Questions and answers on an antibody against the ribosomal silencing factor RsfS

The target is the ribosomal silencing factor RsfS from Chlorobiaceae; the sequence shown may be one domain of it: MKSEHESNEAMVQEIEESELLAQRIAELALEKKCEVVKILDVRGLTSITDFFVIATADSERKAKASADHILDELRTEEGERPLHVEGLDSQHWILLDYVDVVVHLFLPDERRFYDLESLWSDAPTTLVG
The starting antibody, given as its heavy and light variable domains, is: VH: EVQLVESGGGLVQPGGSLRLSCAASEFTVSDYEMSWVRQAPGKGLEWVSVIVYREITFYADSVKGRFTISRDSSKNTLYLQMNSLRAEDTAVYYCARAVSLLIFAYWGQGTLVTVSS VL: DIQMTQPPSPLFASVGDRVTITCRASQSISNNLAWYQQKPGKAPKLLIYKASTLQSGVPSRFSGSGSETEFTLTISSLQPDDFATYYCQQYYDRSTTFGQGTKVEIK

Predicted starting complex, target first:
């Protein structure tokens, strides 16, 4: 019989790998001067993913450059490769699917139009910058 | 050349169901925002539904809960499942592609759905 | 929903006329407006987006202007191919709406 102390082991709080990945992606977006960078914690609200990272790029070139920066840095630093990348043709809405984190890079009109944040209004949201 | 070809229209009774298909060529349907837009006889255009990246979908209030948009990347085809059809659903249904913001640069030729007793 | 209002149909014109079609939004939509042309039995054709940007392949006699709530499609010199119905569309939010259309008919 294990001691009562084993059942009372402090609940170890550990930042999940998906949350650390979301934070890193948000930092990379900010390095490329993306605006209104938010992390939406959708754990417990959907099975699609754990986090959304939503950011605004003010031009097609900035959207592409930011996507490329995230892709390159995560591959180099973490060995992370996305499952899917969408929207590189238009550069108006780029989606990077890292399974447990989904990144949305929008031009301003597209961010307002799709308004993904209101679909997930119950999600804890962090404005990173 | 981008092409969109709708099919599956026809005559159906009120309360019935129908599935529309839109076969795409020269592009991959999952890479674009794909919509259905309808036009009742003698009337204007009405947006019905859109499917975007990661299969996120939006619907006009008039069809929400009755219609389901989907796509199959292996067949390069967009679908509209229409349930609980009403007389006011009678229209030509167009498949349309937008790059973003529902700016419809490419359209099919439409398929007629008639809901009548 | 944002209501889009176009003038009553039909609008009668002759070849060579300067034709102006207006479209009014029930609230500001910035420049998020598109114009479409539709001929009987045919799908709509995109003419203009962002209120004034001409779609590739559209003749330069078509132009658009306006912002916020008031928009205009202009055909500088009407051609026989231009007799059609013209729709405006707002894409300011995801519940996109069209005007009821303005039919341009031969005088």
């Amino acid at each position: 019989m294990k001691s009562e102390h084993e059942s009372n082991e402090a609940m170890v709080q550990e930042i999940e790998e998906s949350e650390l990945l979301a934070q890193r992606i948000a930092e990379l977006a900010l390095e490329k001067k993306c605006e209104v960078v938010k992390i939406l914690d959708v754990r417990g609200l959907t099975s699609i993913t754990d986090f959304f990272v939503i950011a605004t790029a003010d031009s097609e070139r900035k959207a592409k450059a930011s996507a490329d920066h995230i892709l390159d840095e995560l591959r180099t630093e973490e060995g992370e490769r996305p499952l899917h990348v969408e929207g590189l043709d238009s550069q108006h809405w780029i989606l990077l699917d890292y399974v447990d984190v989904v990144v949305h890079l929008f031009l301003p009109d597209e961010r307002r139009f799709y308004d993904l944040e209101s679909l997930w209004s119950d999600a804890p949201t962090t404005l990173v910058g | 050349e981008v092409q969109l070809v709708e099919s599956g229209g026809g005559l159906v009774q009120p309360g019935g169901s129908l599935r529309l298909s839109c076969a795409a060529s020269e592009f991959t349907v999952s890479d674009y925002e794909m919509s259905w837009v309808r036009q009742a006889p003698g009337k204007g255009l009405e947006w019905v539904s859109v499917i975007v990246y990661r299969e996120i979908t939006f619907y006009a209030d008039s069809v929400k809960g009755r219609f389901t948009i989907s796509r199959d990347s292996s067949k390069n085809t967009l679908y509209l499942q229409m349930n609980s059809l009403r007389a006011e659903d009678t229209a030509v249904y167009y498949c349309a592609r937008a790059v973003s913001l529902l700016i419809f640069a490419y359209w099919g030729q439409g398929t007629l759905v008639t809901v009548s007793s | 929903d944002i209501q889009m209002t176009q003038p009553p149909s039909p609008l009668f014109a002759s070849v060579g006329d300067r034709v102006t079609i207006t479209c009014r939004a029930s609230q500001s939509i910035s420049n998020n407006l598109a114009w479409y042309q539709q001929k009987p039995g045919k799908a709509p054709k995109l003419l203009i987006y962002k209120a004034s940007t001409l779609q590739s392949g559209v003749p330069s006699r078509f132009s658009g202007s306006g912002s916020e709530t008031e928009f205009t499609l202009t055909i500088s010199s009407l051609q026989p191919d231009d007799f059609a119905t013209y729709y405006c569309q707002q894409y300011y939010d995801r519940s996109t709406t069209f005007g009821q259309g303005t039919k341009v008919e031969i005088k």
Every structure here is a computed model, and every effect on binding is a computational interface score's verdict, not an experimental result. Residues are numbered sequentially along each chain shown.

Is the combined effect of heavy R54F and light R94M on affinity positive, negative, or null? Positive, the prediction says, and both substitutions carry forward into the baseline. Arg54, in the second heavy CDR, forms a salt bridge with target Asp97 and packs against Leu95. Phe54 gives up that charge pairing and settles on target Ile48, Phe52, Leu95 and Val102. In the third light CDR, the Arg94 side chain hydrogen-bonds to the backbone of target Tyr114 and rests on Phe113; Met94 packs on both residues instead. A likely reason is that greasy side chains suit these largely hydrophobic surroundings, but the pair is made together, so neither substitution can claim the gain alone.

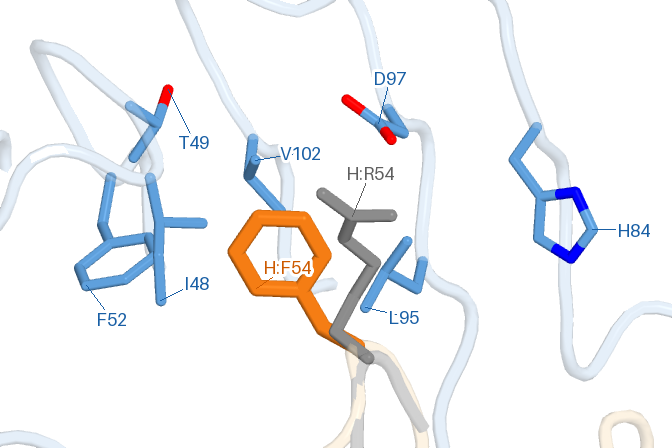
Heavy R54F in close-up, with the old side chain in gray, the new one in orange and target residues Ile48, Phe52, Leu95, Asp97 and Val102 among those in blue. Each close-up shows one of several predicted models, with close polar atoms joined by dashes; the description keeps to bonds found in a majority of the models.

Sort light Y91F into one of three bins: stronger binder, weaker binder, or no change. Stronger binder, by prediction, so Phe91 joins the baseline. This residue sits in the third light CDR, at the edge of the interface. Tyr91 only grazes target Phe113, and Phe91 does the same. The substitution removes a single hydroxyl group and keeps the aromatic ring. The contacts do not explain the improvement; at most, losing a polar group beside an aromatic neighbor may help a little.

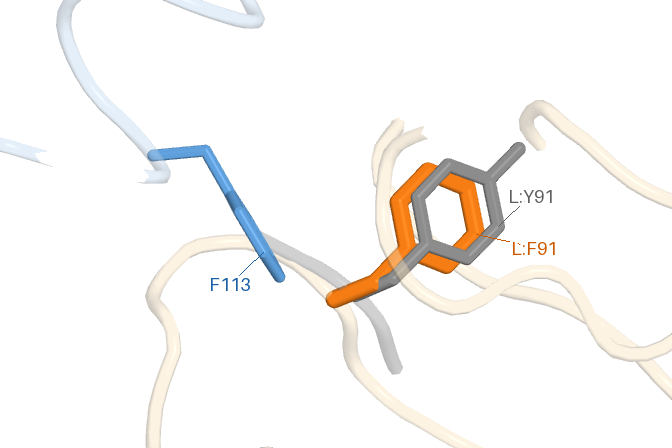
Light Y91F beside target residue Phe113.

Relative to the baseline, would light F91P be expected to raise or lower binding to the target? Lower it, most likely, and by a large margin, so Phe91 stays. Pro91 still brushes target Phe113, so the direct contact hardly changes. The differences appear on the heavy chain: Ile56 no longer packs on target Leu116, Phe58 leaves Leu119, and Ser100 loses its hydrogen bond to Glu110, while Phe54 gains only a contact with Asp97. Proline lacks the aromatic ring and is unusually rigid, which may disturb the loop, though how that would reach the heavy chain is unclear.

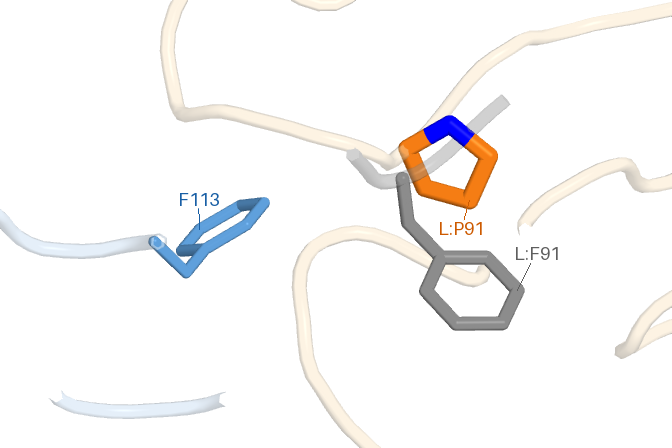
Light F91P beside target residue Phe113.

Does the mutant carrying heavy Y53A and heavy F54Y outperform the baseline at binding? No, the two are predicted to perform alike, and the baseline keeps Tyr53 and Phe54. Both positions lie in the second heavy CDR. Tyr53 packs on target Glu86, Gly87 and Trp93, whereas the small Ala53 reaches only Trp93. Tyr54 stays on Ile48, Phe52, Leu95 and Val102, much as Phe54 does, and its backbone still hydrogen-bonds to Glu86. Position 54 thus seems to accept either aromatic residue, but because the substitutions come together, a loss at one site could be hiding a gain at the other.

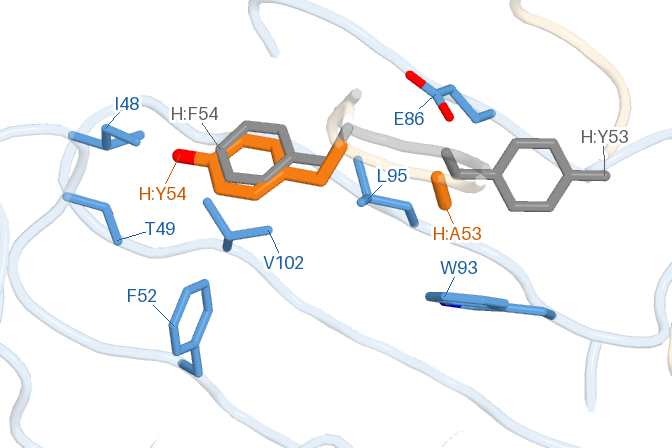
Heavy F54Y and Y53A, with target residues Ile48, Phe52, Glu86, Trp93, Leu95 and Val102 among those drawn.

Is the effect of heavy Y53K on affinity positive, negative, or null? Positive, according to the prediction, and Lys53 enters the baseline. Tyr53 packs on target Glu86, Gly87 and Trp93. Lys53 keeps Glu86 and Trp93 and exchanges Gly87 for Leu95. A positive charge next to the acidic Glu86 is a plausible source of the gain, although the model shows no defined salt bridge. The gain also comes despite losses nearby: the Phe54 backbone drops its hydrogen bond to Glu86, Ser100 drops its own to Glu110, and Leu101 no longer packs on Asp109.

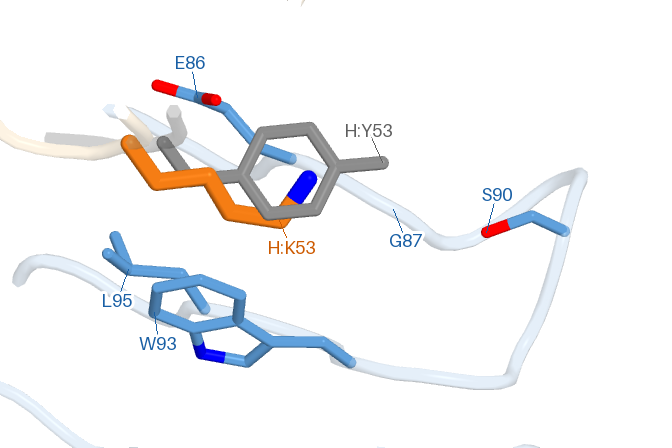
Heavy Y53K near target residues Glu86, Gly87, Trp93 and Leu95.

Into which bin do heavy L101I and light D93P fall when made together: stronger binder, weaker binder, or no change? Weaker binder, with a large predicted drop, so both are set aside. Leu101, in the third heavy CDR, packs on target Glu110, Phe113 and Tyr114, and its backbone hydrogen-bonds to Tyr114. Asp93, in the third light CDR, merely skims Phe113. In the mutant, the model cannot place either new residue with confidence, so there are no reliable new contacts to compare. Isoleucine's branched shape or proline's rigidity could be at fault, and this mutant cannot separate them.

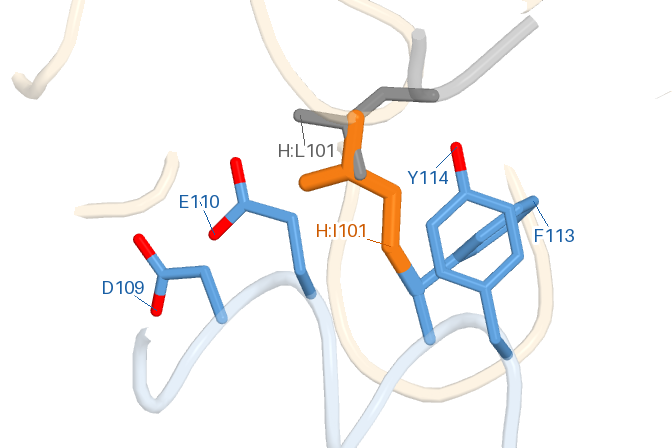
Heavy L101I near target residues Asp109, Glu110, Phe113 and Tyr114.

Relative to the baseline, would light D93A on its own be expected to raise or lower binding? Neither; it would likely leave binding unchanged, and the baseline retains Asp93. The aspartate touches target Phe113 only lightly, and Ala93 does no more. Removing the negative charge and most of the side chain appears to cost nothing, which fits a residue that contributes little direct contact. So losing the aspartate side chain is unlikely to account for the previous mutant's drop, though proline's own effect on the loop remains possible.

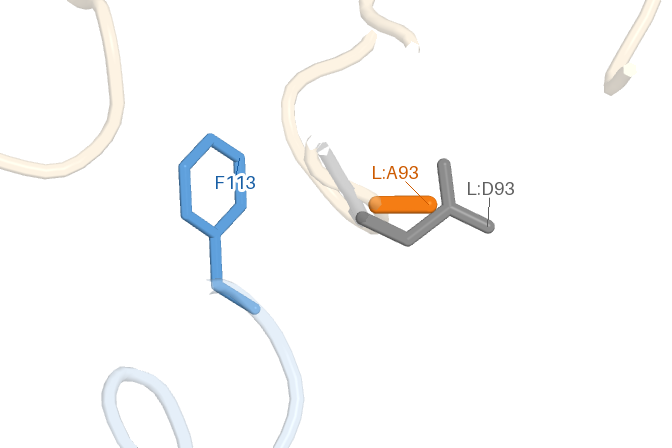
Light D93A beside target residue Phe113.

Does the heavy I56V mutant outperform the baseline at binding? No, it is predicted to underperform badly, and Ile56 stays. This residue, in the second heavy CDR, packs on target Leu116. Val56 loses that contact and just grazes Leu119. Valine is one carbon smaller, so the probable reason is that it fills less of this hydrophobic spot. Two gains elsewhere, a hydrogen bond from Ser100 to Glu110 and packing of Leu101 on Asp109, do not rescue the mutant.

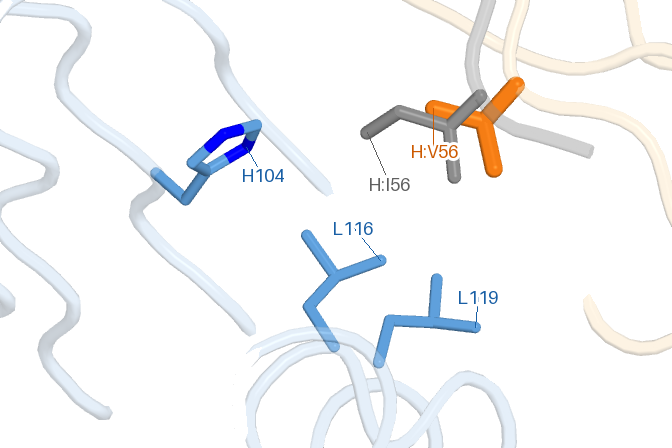
Heavy I56V near target residues His104, Leu116 and Leu119.

Is the effect of heavy L101M on affinity positive, negative, or null? Positive, as predicted, and Met101 becomes part of the baseline. Leu101 packs on target Glu110, Phe113 and Tyr114. Met101 holds all three and adds Asp109, while its backbone keeps the hydrogen bond to Tyr114. Methionine is longer and more flexible than leucine yet still hydrophobic, which may let it cover more of the surface without giving anything up.

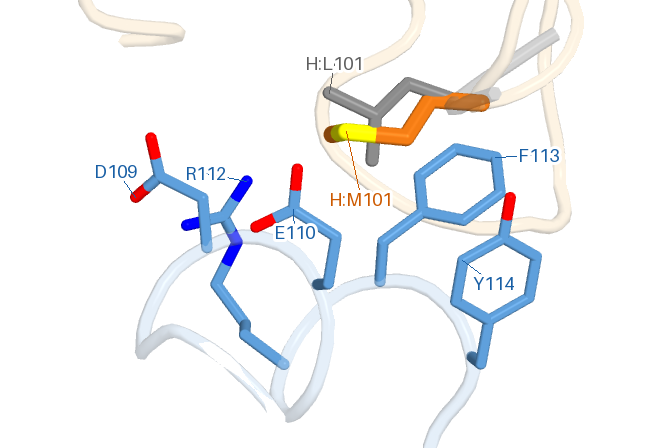
Heavy L101M near target residues Asp109, Glu110, Arg112, Phe113 and Tyr114.

Sort heavy D31S into one of the three bins. No change, by prediction, and Asp31 remains in the baseline. The residue lies in the first heavy CDR, and neither Asp31 nor Ser31 makes a steady contact with the target. Exchanging a charged side chain for a small polar one therefore has little to act on, which is consistent with the flat result.

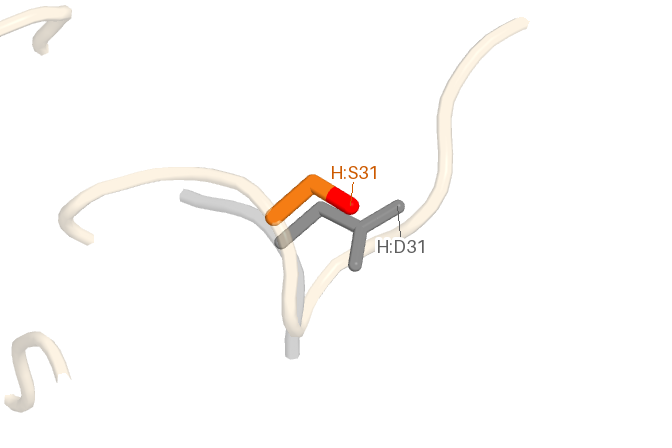
Heavy D31S, with no target residue close enough to be drawn.

Relative to the baseline, would heavy I56K with light F91L be expected to raise or lower binding? Lower it, most likely, and severely, so neither is kept. Ile56 packs on target Leu116, but Lys56 finds no steady contact at all. Leu91 skims Arg112 and Phe113, where Phe91 touches only Phe113. Heavy Phe54 also leaves Phe52. A charged side chain is a poor match for a site facing leucine, which may explain much of the loss, but the light-chain substitution could share the blame.

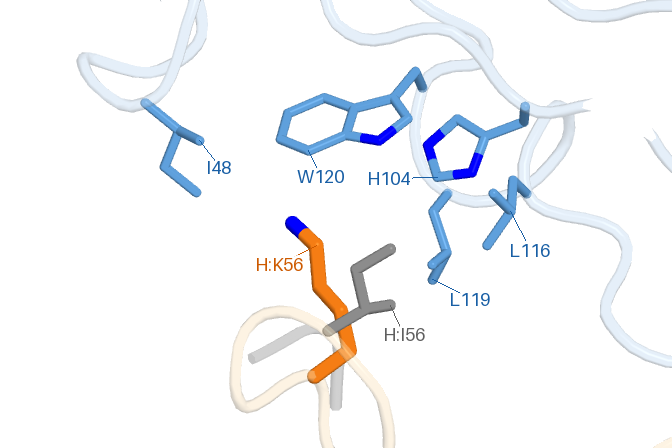
Heavy I56K, with target residues His104, Leu116, Leu119 and Trp120 among those drawn.

Does the heavy K53V mutant outperform the baseline at binding? No, it underperforms by a wide predicted margin, and Lys53 is retained. Lys53 packs on target Glu86, Trp93 and Leu95; Val53 keeps the first two and loses Leu95. Phe54 shifts as well, gaining Asp97 and losing Phe52. Valine is shorter and uncharged, so it offers nothing to balance the negative charge of Glu86, a likely part of the cost.

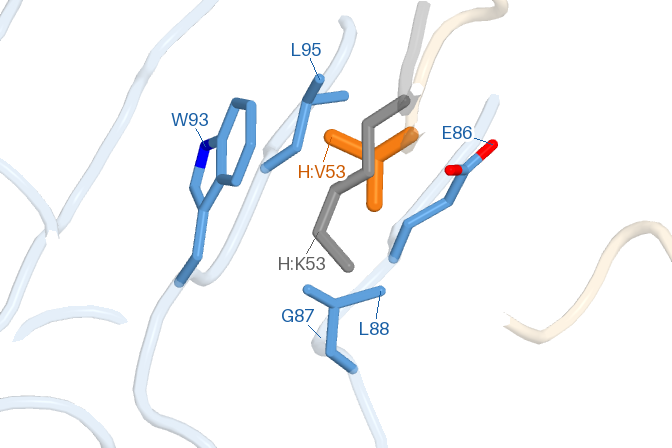
Heavy K53V near target residues Glu86, Gly87, Leu88, Trp93 and Leu95.

Is the effect of light N32W on affinity positive, negative, or null? Null, the prediction suggests, so Asn32 stays. This position, in the first light CDR, lies at the rim, where Asn32 scarcely meets target Arg112. The much larger Trp32 packs on Asp109 instead, and heavy Lys53 gains a hydrogen bond to the backbone of Trp93. Added contact does not translate into a better prediction here, perhaps because a bulky aromatic gains little from an acidic partner.

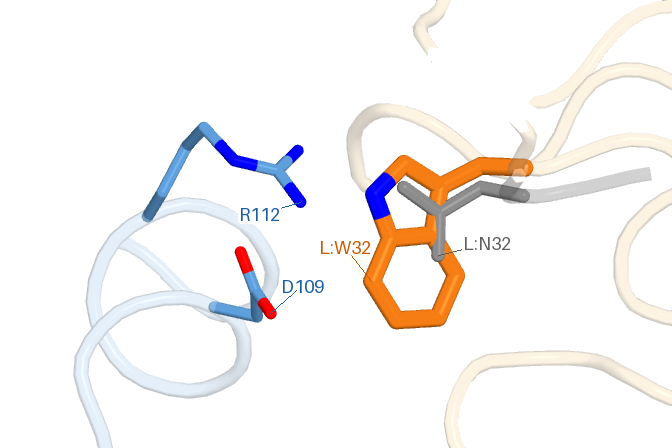
Light N32W near target residues Asp109 and Arg112.

Which bin suits heavy M101Y: stronger binder, weaker binder, or no change? Weaker binder, by a plain predicted margin, and Met101 holds its place. Tyr101 gains a hydrogen bond to target Glu110 and still packs on Glu110 and Phe113. It loses the packing on Asp109 and Tyr114, along with the backbone hydrogen bond to Tyr114. Heavy Lys53, Ile56 and Phe58 each pick up a contact, while Phe54 loses Phe52. The bulkier, more rigid ring probably fits this spot less well than flexible methionine.

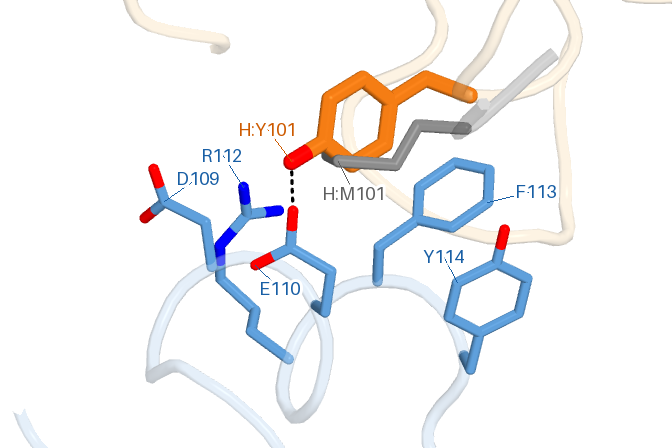
Heavy M101Y near target residues Asp109, Glu110, Arg112, Phe113 and Tyr114.

Relative to the baseline, would heavy E33N be expected to raise or lower binding? Lower it, most likely, and by a lot, so Glu33 stays. In the first heavy CDR, Glu33 both hydrogen-bonds to target Tyr114 and packs against it. Asn33 keeps the hydrogen bond but not the packing. Asparagine is shorter and uncharged, so it may cover the tyrosine less well. The backbone hydrogen bond between light Met94 and Phe113 also disappears, while Lys53 gains one to the backbone of Trp93.

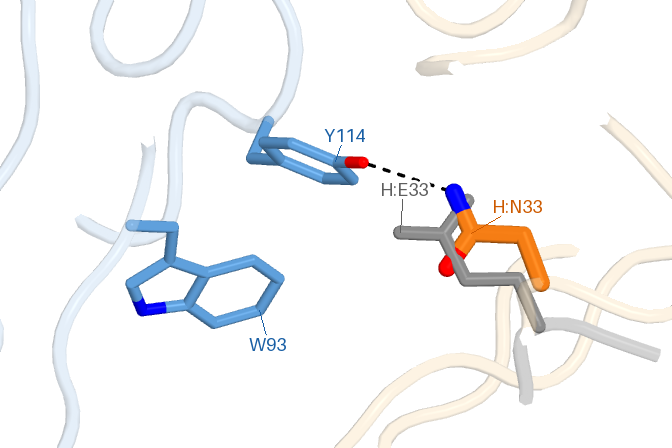
Heavy E33N near target residues Trp93 and Tyr114.

Does the heavy F58I mutant outperform the baseline at binding? No, it is predicted to fall far short, and Phe58 remains. Phe58, in the second heavy CDR, packs on target Leu119, and so does Ile58. The listed contact survives, so it cannot account for the drop; the loss of the larger aromatic surface is a possible cause. The backbone hydrogen bond between light Met94 and Phe113 is missing here too.

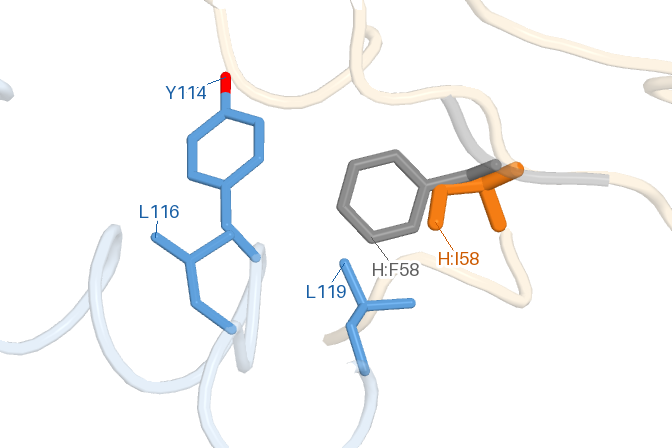
Heavy F58I near target residues Tyr114, Leu116 and Leu119.

Which design is best overall? It is the baseline as it now stands, with heavy Y53K, R54F and L101M and light Y91F and R94M, and it is predicted to bind far better than the starting antibody: VH: EVQLVESGGGLVQPGGSLRLSCAASEFTVSDYEMSWVRQAPGKGLEWVSVIVKFEITFYADSVKGRFTISRDSSKNTLYLQMNSLRAEDTAVYYCARAVSMLIFAYWGQGTLVTVSS VL: DIQMTQPPSPLFASVGDRVTITCRASQSISNNLAWYQQKPGKAPKLLIYKASTLQSGVPSRFSGSGSETEFTLTISSLQPDDFATYYCQQFYDMSTTFGQGTKVEIK

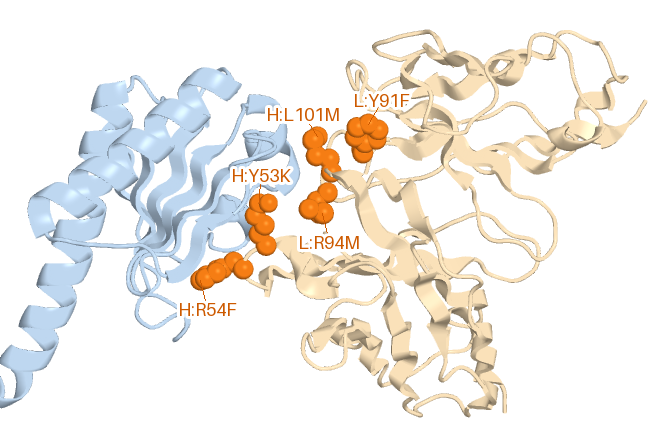
The whole final complex, with the target in pale blue, the antibody in pale orange and the side chains that differ from the start as orange spheres.

What, then, does this target want from a binder? The predictions favor a heavy chain that carries most of the interface. At heavy 54 they favor an aromatic side chain over the hydrophobic patch of Ile48, Phe52, Leu95 and Val102, though both substitutions tested there come with a partner. At heavy 53, lysine beside Glu86 does better than tyrosine and much better than valine. Heavy 56 calls for isoleucine against Leu116: valine is too small, and lysine, tested alongside another substitution, also fares badly. Heavy 58 favors phenylalanine near Leu119, and heavy 33 favors glutamate at Tyr114. Heavy 101 suits a flexible, hydrophobic methionine better than leucine or tyrosine.

On the light chain, Met94 arrives with a partner, so its own value is unproven. Position 91 favors phenylalanine, and proline there is best avoided. Heavy 31, light 32 and light 93 tolerate the single substitutions tried, so they offer little leverage, although proline at light 93 remains suspect.